A leucine on a strand at the edge of PaaD, a phenylacetic acid degradation protein from Pseudomonadota, is the landmark of this site. Its neighbors are a short helix-and-loop segment, a longer helix and a hydrophobic stretch near the C-terminus, and a 63-residue helical minibinder lies across them.

Target sequence: MLSGDKASAALGMELQNVGAGTATLSMLVRRDMVNGHNIAHGGMVFSLADTAFACACNSHNVVNVAQSCHINFTRPALLGDVLTAKAVEVTRGRRSGVYDVRVENQDGKLVALFRGQCANLNENIVET

Starting binder: SNMTKFQKFLIEFFSDLTKAIENGGSAEELLKKFKFKDKEQLFEYAKFFGPVFYIRLRKYFGQ

Folding the sequences together gives this model.
Amino acid sequence: MLSGDKASAALGMELQNVGAGTATLSMLVRRDMVNGHNIAHGGMVFSLADTAFACACNSHNVVNVAQSCHINFTRPALLGDVLTAKAVEVTRGRRSGVYDVRVENQDGKLVALFRGQCANLNENIVET
Amino acid sequence: SNMTKFQKFLIEFFSDLTKAIENGGSAEELLKKFKFKDKEQLFEYAKFFGPVFYIRLRKYFGQ
Repeated sequence: MLSGDKASAALGMELQNVGAGTATLSMLVRRDMVNGHNIAHGGMVFSLADTAFACACNSHNVVNVAQSCHINFTRPALLGDVLTAKAVEVTRGRRSGVYDVRVENQDGKLVALFRGQCANLNENIVET
Repeated sequence: SNMTKFQKFLIEFFSDLTKAIENGGSAEELLKKFKFKDKEQLFEYAKFFGPVFYIRLRKYFGQ
């Protein structure tokens, strides 16, 4: 039997789409993600946005690492919400890229805005 | 609309990883399916999904 909580190990995320510099992930807000007021911890919303950012910046099969990011929480995420994070490439150069992630709930309301800058390590993720 | 082979791999890999964690699966089936040499190679590929996802996978499969 696992010693750790199986739910805490599970990400609860689904990668719905990946394109050139884009990614869409969803996450159901579960009870283990909320406080006593049924509001998701900011770290869980950040985790969703950060994963979408990583998928988008790495979508070109070149290894990237995060350099910096900023998140603004614009609306609480509530127990039972289905959050959708959509990452889009703002710009991509040889050495870095900037990506915006919008996190919306099932009603299309903005929950968070995230911007990340990644650094290109000039390595392929998947060998040819 | 047309995904590259790499992008299709990412969607399939992410799905299989999350399914294994949710269902209590082992890394062994993932290593075989994706032809990874070992867990370390699996973790290297999981870095695509960022540090939060990577840390969760290491906790689950790293034992």

All structures and binding effects here are computed, so treat them as plausible guesses that nobody has measured.

That leucine is the target's Leu15, touched by Ile11 and Phe14 of the binder's first helix. The binder's third helix reaches the target's Cys55, Asn58, Ile125 and Val126, while its fourth lies against target Ser47 and the segment around Ala9. Each round edits the best binder so far, which I call the reference.

Round 1. After Gly50 to Asn and Tyr60 to Phe, the binder is predicted to bind much more loosely. The variant has no reliable placement on the target. Binder Gly50, in a loop, only grazes target Ala54, and Tyr60, on the fourth helix, grazes target Leu2 and Ala9. Such light contacts explain little. The loop may need glycine's flexibility, but the two edits can't be separated. The starting design remains the reference.

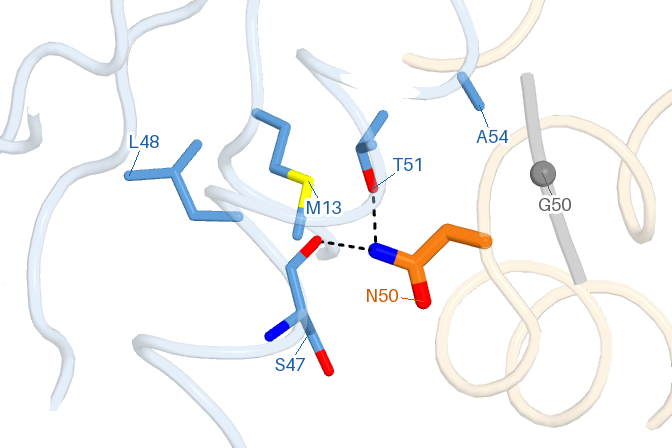
Gly50 to Asn near target Ser47, Thr51 and Ala54, with the old side chain gray, the new one orange and target residues blue. Throughout, dashed lines are the polar contacts of just the one model drawn; a bond that most other predictions lack is treated as absent in the text.

Round 2. For the Phe9 to Trp plus Phe49 to Glu variant, the predicted strength of binding shrinks sharply. In the reference, binder Phe9 rests on target Val126 and Phe49, in the third helix, covers target Cys55. The variant finds no convincing pose. A carboxylate is a poor cover for cysteine and tryptophan needs extra room, so either could be responsible. Both are dropped.

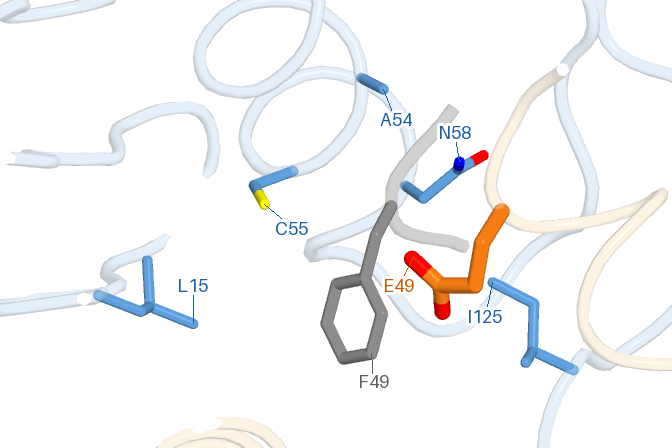
Phe49 to Glu, overlaid on the reference pose, near target Ala54, Cys55 and Asn58.

Round 3. Computed for Ser15 to Asn with Ile21 to Met: tighter binding to the target. Both sit on the first helix. The serine has no lasting contact, whereas the longer asparagine lies against target Leu15 and hydrogen-bonds to its backbone. Methionine keeps isoleucine's contact with target Ala10 but gives up Ala9, and binder Thr18 now meets target Gly12. The new hydrogen bond is an attractive explanation, though it isn't tested alone. Both edits enter the reference.

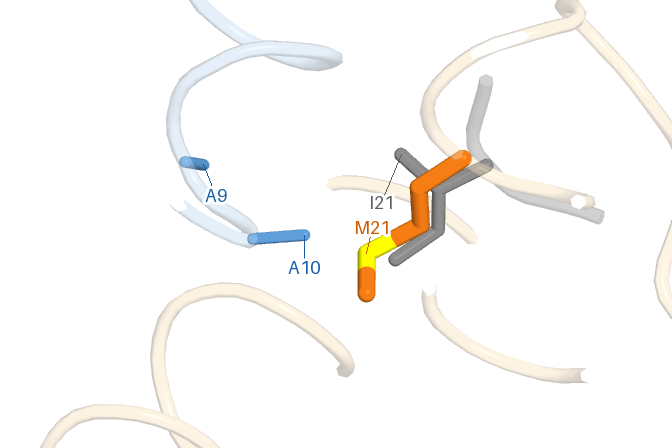
Ile21 to Met beside target Ala9 and Ala10.

Round 4. When Phe14 to Tyr and Phe48 to Leu are introduced into the reference, predicted binding declines. Either ring at binder position 14 sits among target Met13, Glu14, Leu15, Leu25 and Thr51. Leu48, like the phenylalanine before it, touches target Asn58 and Ile125 and bonds to Asn58 through its backbone. With the partners unchanged, the contacts don't explain the loss. A hydroxyl in a largely greasy pocket, or less surface at 48, might. Neither edit stays.

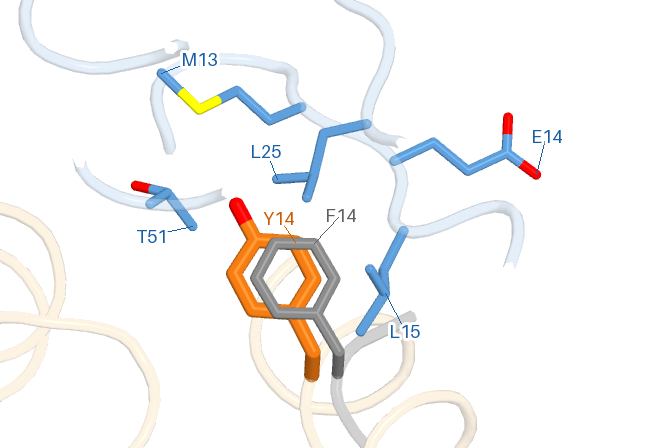
Phe14 to Tyr among target Met13, Leu15, Leu25 and Thr51.

Round 5. Provided Phe48 to Arg and Phe49 to Glu are present, the binder's hold on the target is expected to loosen drastically. These adjacent rings cover target Asn58, Ile125 and Cys55, and with charges in their place the binder can't be positioned with confidence. Presumably this patch needs nonpolar cover. Glu49 has now appeared in both this setback and round 2, though never alone. The pair is discarded.

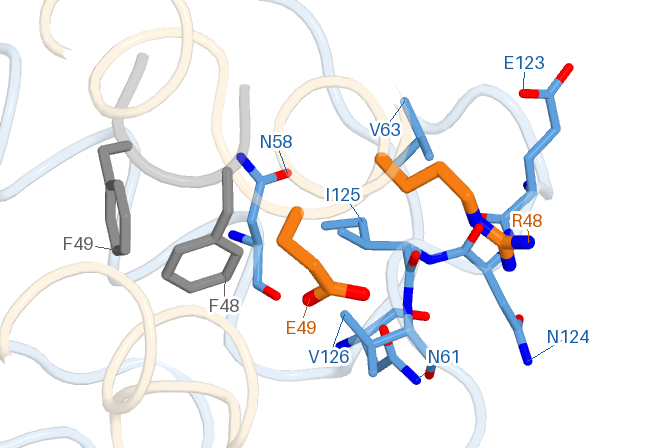
Phe48 to Arg and Phe49 to Glu, overlaid on the reference pose, near target Asn58, Val63 and Ile125.

Round 6. For predicted binding to the target, Phe6 to Leu with Leu10 to Lys is very harmful. Binder Phe6, early in the first helix, spans target Ser59, Asn61 and Val126, of which leucine reaches only Val126. Lys10 brushes target Leu15 and Val18, as Leu10 does, plus Asn58 and Ser59. Binder Gln7 also loses its packing on target Gly19, and binder Arg56 lets go of target Ala9 and Leu11. A smaller anchor and a charge near nonpolar groups could both unsettle the fit. The reference stands.

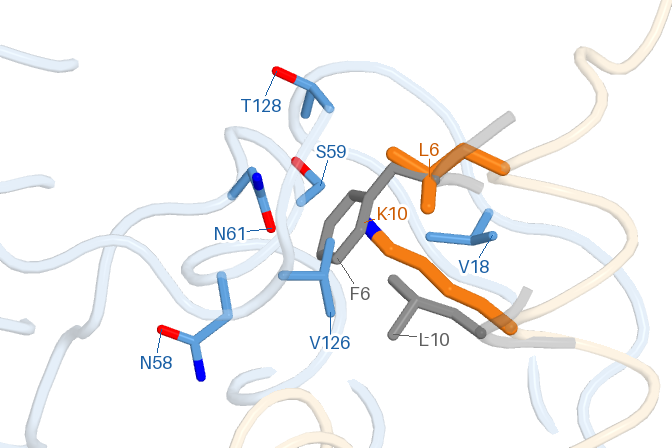
Phe6 to Leu and Leu10 to Lys near target Val18, Ser59, Asn61 and Val126.

Round 7. After Pro51 to Lys and Lys59 to Thr, both in the fourth helix, the binder is expected to bind about as before. Lys51 only skims target Asp50, like the proline, so the opposite charges bring no evident benefit. Neither residue at binder position 59 holds a steady contact. Binder Arg56 loses its hydrogen bond to target Ala9 with little apparent cost. The edits aren't adopted.

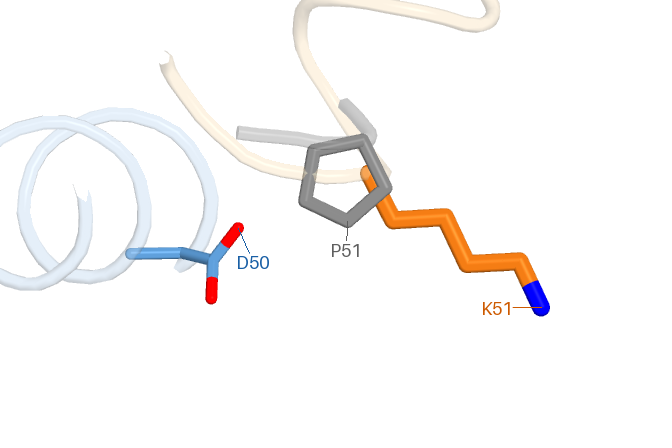
Pro51 to Lys next to target Asp50.

Round 8. For the Thr18 to Gln plus Phe48 to Tyr variant, the predicted strength of binding grows. On the first helix, glutamine extends threonine's contact with target Gly12 to include Met13. Tyr48 retains the backbone bond to target Asn58 and the packing on Asn58 and Ile125, and adds target Val63. Binder Tyr60 also settles onto target Ala9. Each edit lengthens a side chain and gains a partner, so either may contribute. Both are carried forward.

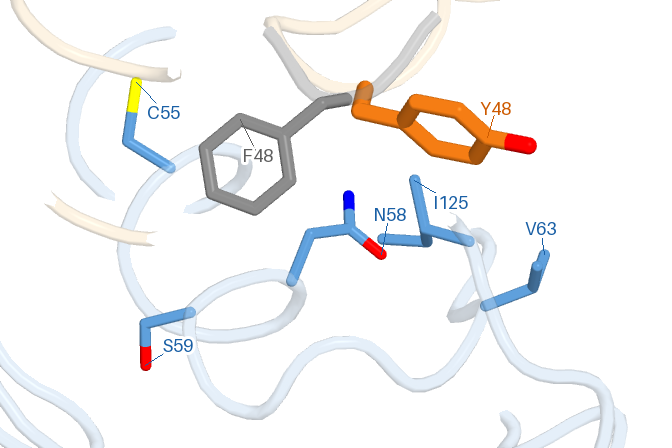
Phe48 to Tyr with target Asn58, Val63 and Ile125.

Round 9. Computed for Met21 to Tyr: weaker binding to the target. The tyrosine still touches target Ala10, but binder Gln18, about a turn away, loses target Gly12. My inference is that a broad, stiff ring fits this loop less comfortably than flexible methionine and disturbs its neighbor. Met21 stays.

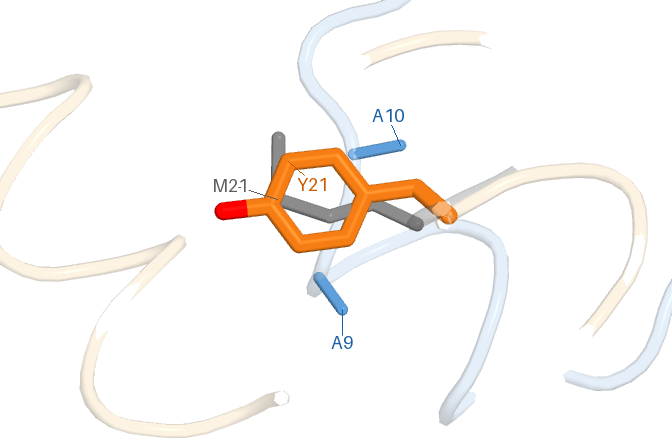
Met21 to Tyr beside target Ala9 and Ala10.

Round 10. When Leu10 to Arg is introduced into the reference, predicted binding declines steeply. Binder Leu10 makes only glancing contact with target Leu15, Val18, Asn58 and Ser59, yet arginine there leaves no dependable pose. Along with the lysine in round 6, this suggests a sheltered spot that can't accommodate a long, charged side chain. Light contact doesn't make a position free to change, and the leucine is kept.

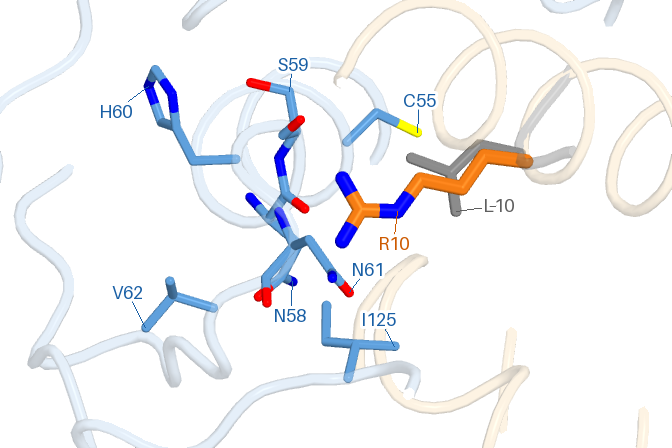
Leu10 to Arg, overlaid on the reference pose, near target Cys55, Asn58 and Ser59.

Round 11. Provided Gln7 to Trp and Phe14 to Tyr are present, the binder's modelled hold will loosen greatly. Binder Gln7 lies on target Val18 and Gly19 and hydrogen-bonds to the backbones of Gly19 and Ser59, while Phe14 fills the pocket by target Leu15 and Leu25. The variant's position is left uncertain. Tyr14 still allows a pose in round 4, which casts suspicion on the bulky tryptophan without proving it. Neither is retained.

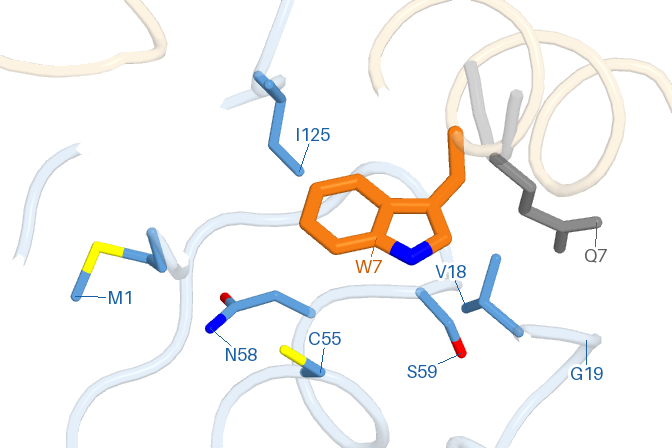
Gln7 to Trp near target Val18, Gly19 and Ser59.

Round 12. For predicted binding, Phe14 to Pro with Arg56 to Glu is severely harmful. No credible complex emerges. Proline removes the ring from the target's Leu15 pocket and tends to break a helix. Glutamate can't donate the hydrogen bond that binder Arg56 gives to the backbone of target Ala9, and has less length to lay against target Leu11. Either could be enough, and the reference is unchanged.

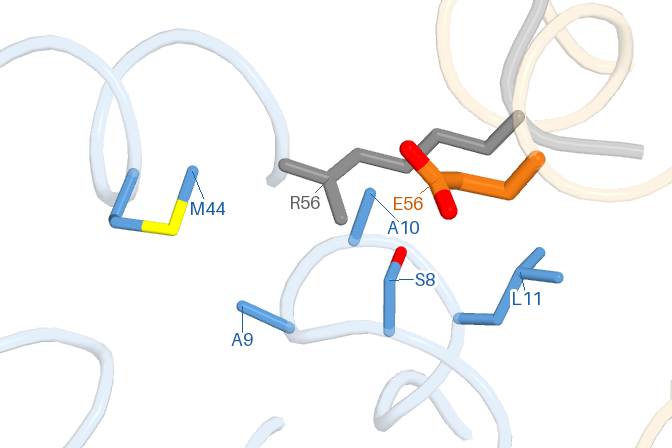
Arg56 to Glu near target Ala9, Ala10 and Leu11.

Round 13. After Gln7 to Val, the binder is predicted to bind far more loosely. Valine still touches target Val18 but can't make glutamine's hydrogen bonds to the Gly19 and Ser59 backbones. Binder Met3 picks up target His60, while binder Tyr45 loses target Val126. This edit comes alone, so position 7 clearly matters in the model, probably because its amide ties together two separate stretches of the target. Gln7 stays.

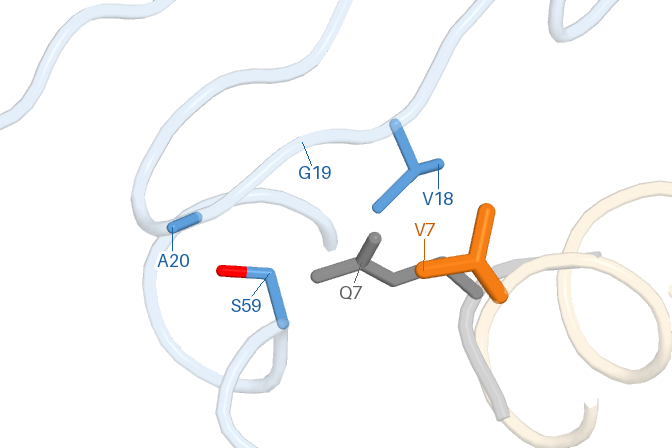
Gln7 to Val with target Val18, Gly19 and Ser59.

Round 14. For the Tyr60 to Ala variant, the predicted strength of binding grows. The tyrosine presses on target Lys6 and Ala9, which alanine hardly reaches. However, binder Lys59 now rests on target Ala9, and binder Gln18 gains a hydrogen bond to the backbone of target Met13. Removing the ring may let the binder seat better, and alanine also suits a helix. Ala60 joins the reference.

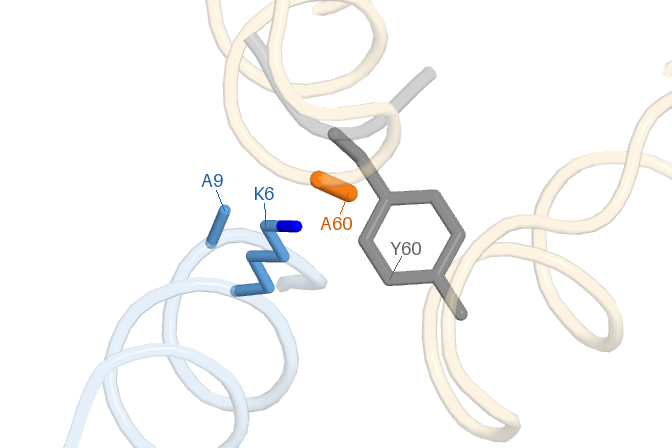
Tyr60 to Ala opposite target Lys6 and Ala9.

Round 15. Computed for Ile11 to Leu: essentially unaltered binding to the target. The binder's leucine keeps target Leu15 and Asn17 and trades Val18 for Gln16, while binder Met3 takes up the contact with Val18. This stretch of strand seems to accept either branched hydrophobic side chain. With nothing gained, Ile11 remains.

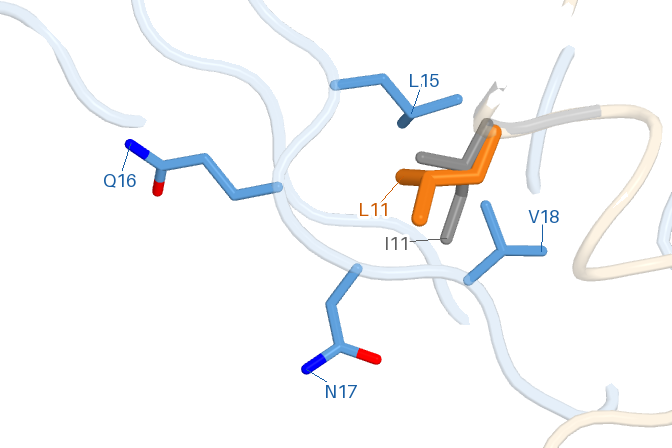
Ile11 to Leu along target Leu15, Gln16, Asn17 and Val18.

Round 16. When Tyr48 to Glu is introduced into the reference, predicted binding declines heavily. Glutamate keeps the backbone bond to target Asn58, adds another hydrogen bond to it and still touches Ile125. It loses target Val63, though, and binder Lys59 comes off target Ala9. The extra bond apparently can't pay for losing the ring and placing a charge beside hydrophobic residues. Tyr48 is retained.

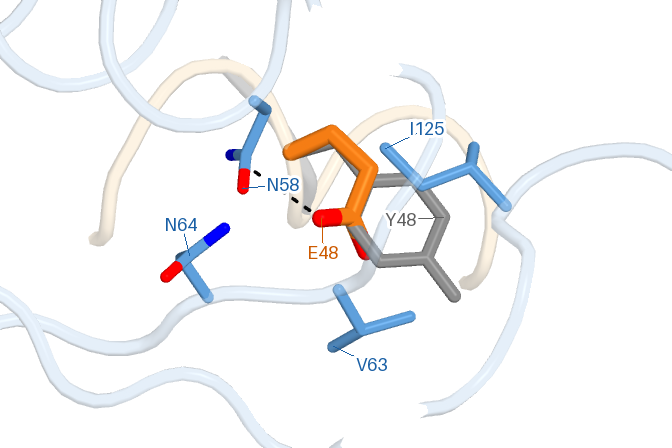
Tyr48 to Glu with target Asn58, Val63 and Ile125.

Round 17. Provided Phe6 to Tyr and Asn15 to Ala are present, the binder's hold is predicted to loosen a great deal. Tyr6 preserves the packing on target Ser59, Asn61, Ile125 and Val126 and adds a bond to the Asn58 backbone. Ala15 loses both the packing and the hydrogen bond at target Leu15. Binder Gln7 also loses its bond to target Ser59, and binder Gln18 its packing on Met13. Losing the asparagine may hurt, but so may accommodating the hydroxyl. Both edits are rejected.

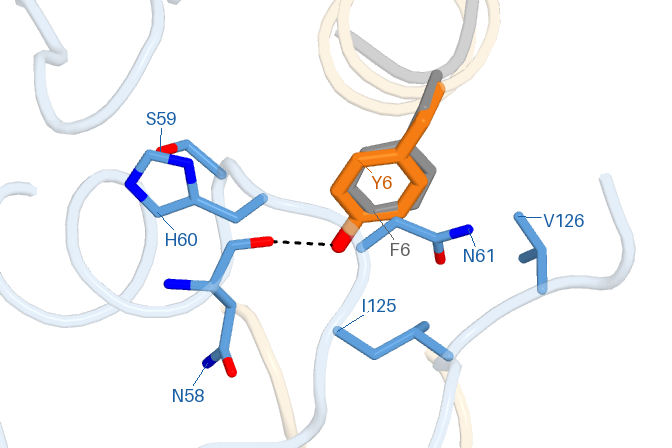
Phe6 to Tyr among target Asn58, Ser59, Asn61 and Val126.

Round 18. For predicted binding, Ser26 to Asp with Ala60 to Tyr is harmful. Binder position 26 lies in a loop and stays clear of the target either way, and the restored tyrosine only brushes target Ala9. Binder Phe14, Gln18 and Lys59 lose target Leu25, Gly12 and Ala9, respectively. That agrees with round 14 in favoring a small residue at 60, although the aspartate could contribute. The reference stands.

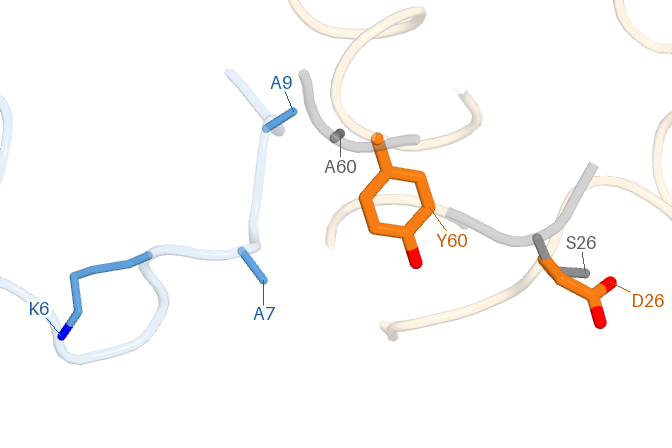
Ala60 to Tyr, made together with Ser26 to Asp, near target Lys6 and Ala9.

Round 19. After Ile11 to Leu and Tyr45 to Phe, the binder is predicted to bind more loosely. The leucine keeps target Leu15 and Asn17, with binder Met3 again taking over Val18. In the third helix, the ring at 45 moves from target Val126 to Ile125. Binder Phe14, Gln18 and Val52 lose target Glu14, Gly12 and Ser47, respectively. Since Ile11 to Leu alone is neutral on this same reference, the missing hydroxyl is the likelier cause, perhaps through the ring's position. Neither edit is kept.

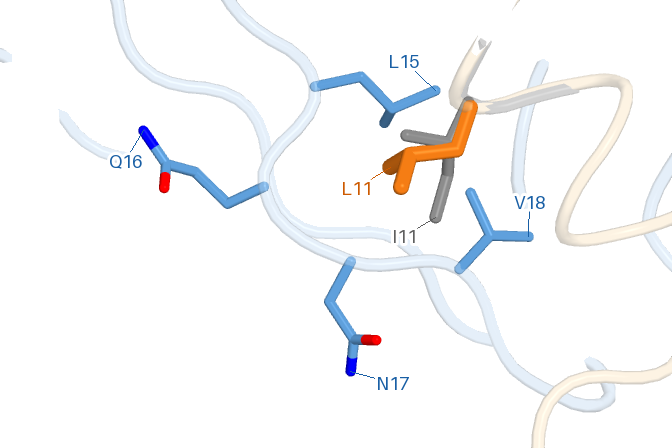
Ile11 to Leu beside target Leu15, Asn17 and Val18.

The best design overall is the one from round 14, carrying Ser15 to Asn, Thr18 to Gln, Ile21 to Met, Phe48 to Tyr and Tyr60 to Ala. Its interface is modelled with confidence, and it is predicted to bind far better than the start.

Final binder: SNMTKFQKFLIEFFNDLQKAMENGGSAEELLKKFKFKDKEQLFEYAKYFGPVFYIRLRKAFGQ

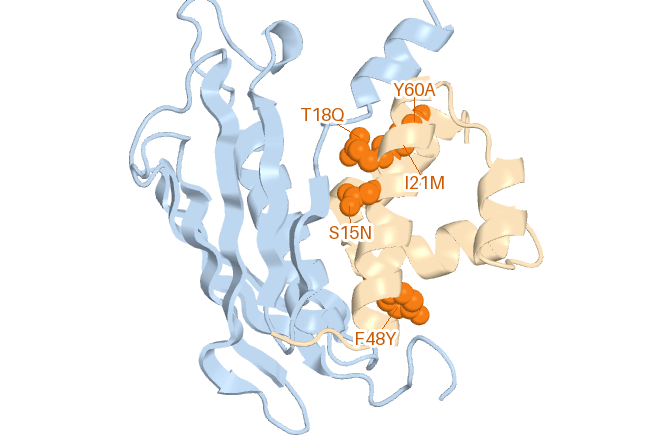
The whole final complex, with the target pale blue, the binder pale orange and side chains that differ from the start as orange spheres.

So what does PaaD want? The predictions favor an aromatic core: binder Phe14 in the pocket by target Leu15 and Leu25, Phe6 against target Ser59 through Asn61 and the Ile125 and Val126 pair, Phe49 over target Cys55, Tyr48 across target Asn58, Val63 and Ile125, and Tyr45 on target Val126. Several of these are only tested in paired edits, so their individual weights are uncertain. Aliphatic residues complete the surface, with leucine at binder position 10, isoleucine or leucine at 11 and methionine at 21.

Around that core, the predictions favor side chains that hydrogen-bond to the target's backbone. Binder Gln7, reaching Gly19 and Ser59, has the clearest support, joined by Asn15 to target Leu15, Gln18 to target Met13 and Arg56 to target Ala9. They argue against charge at binder positions 10 and 48, and probably 49, against large rings at 21 and 60, and against trading hydrophobic cover for an extra hydrogen bond.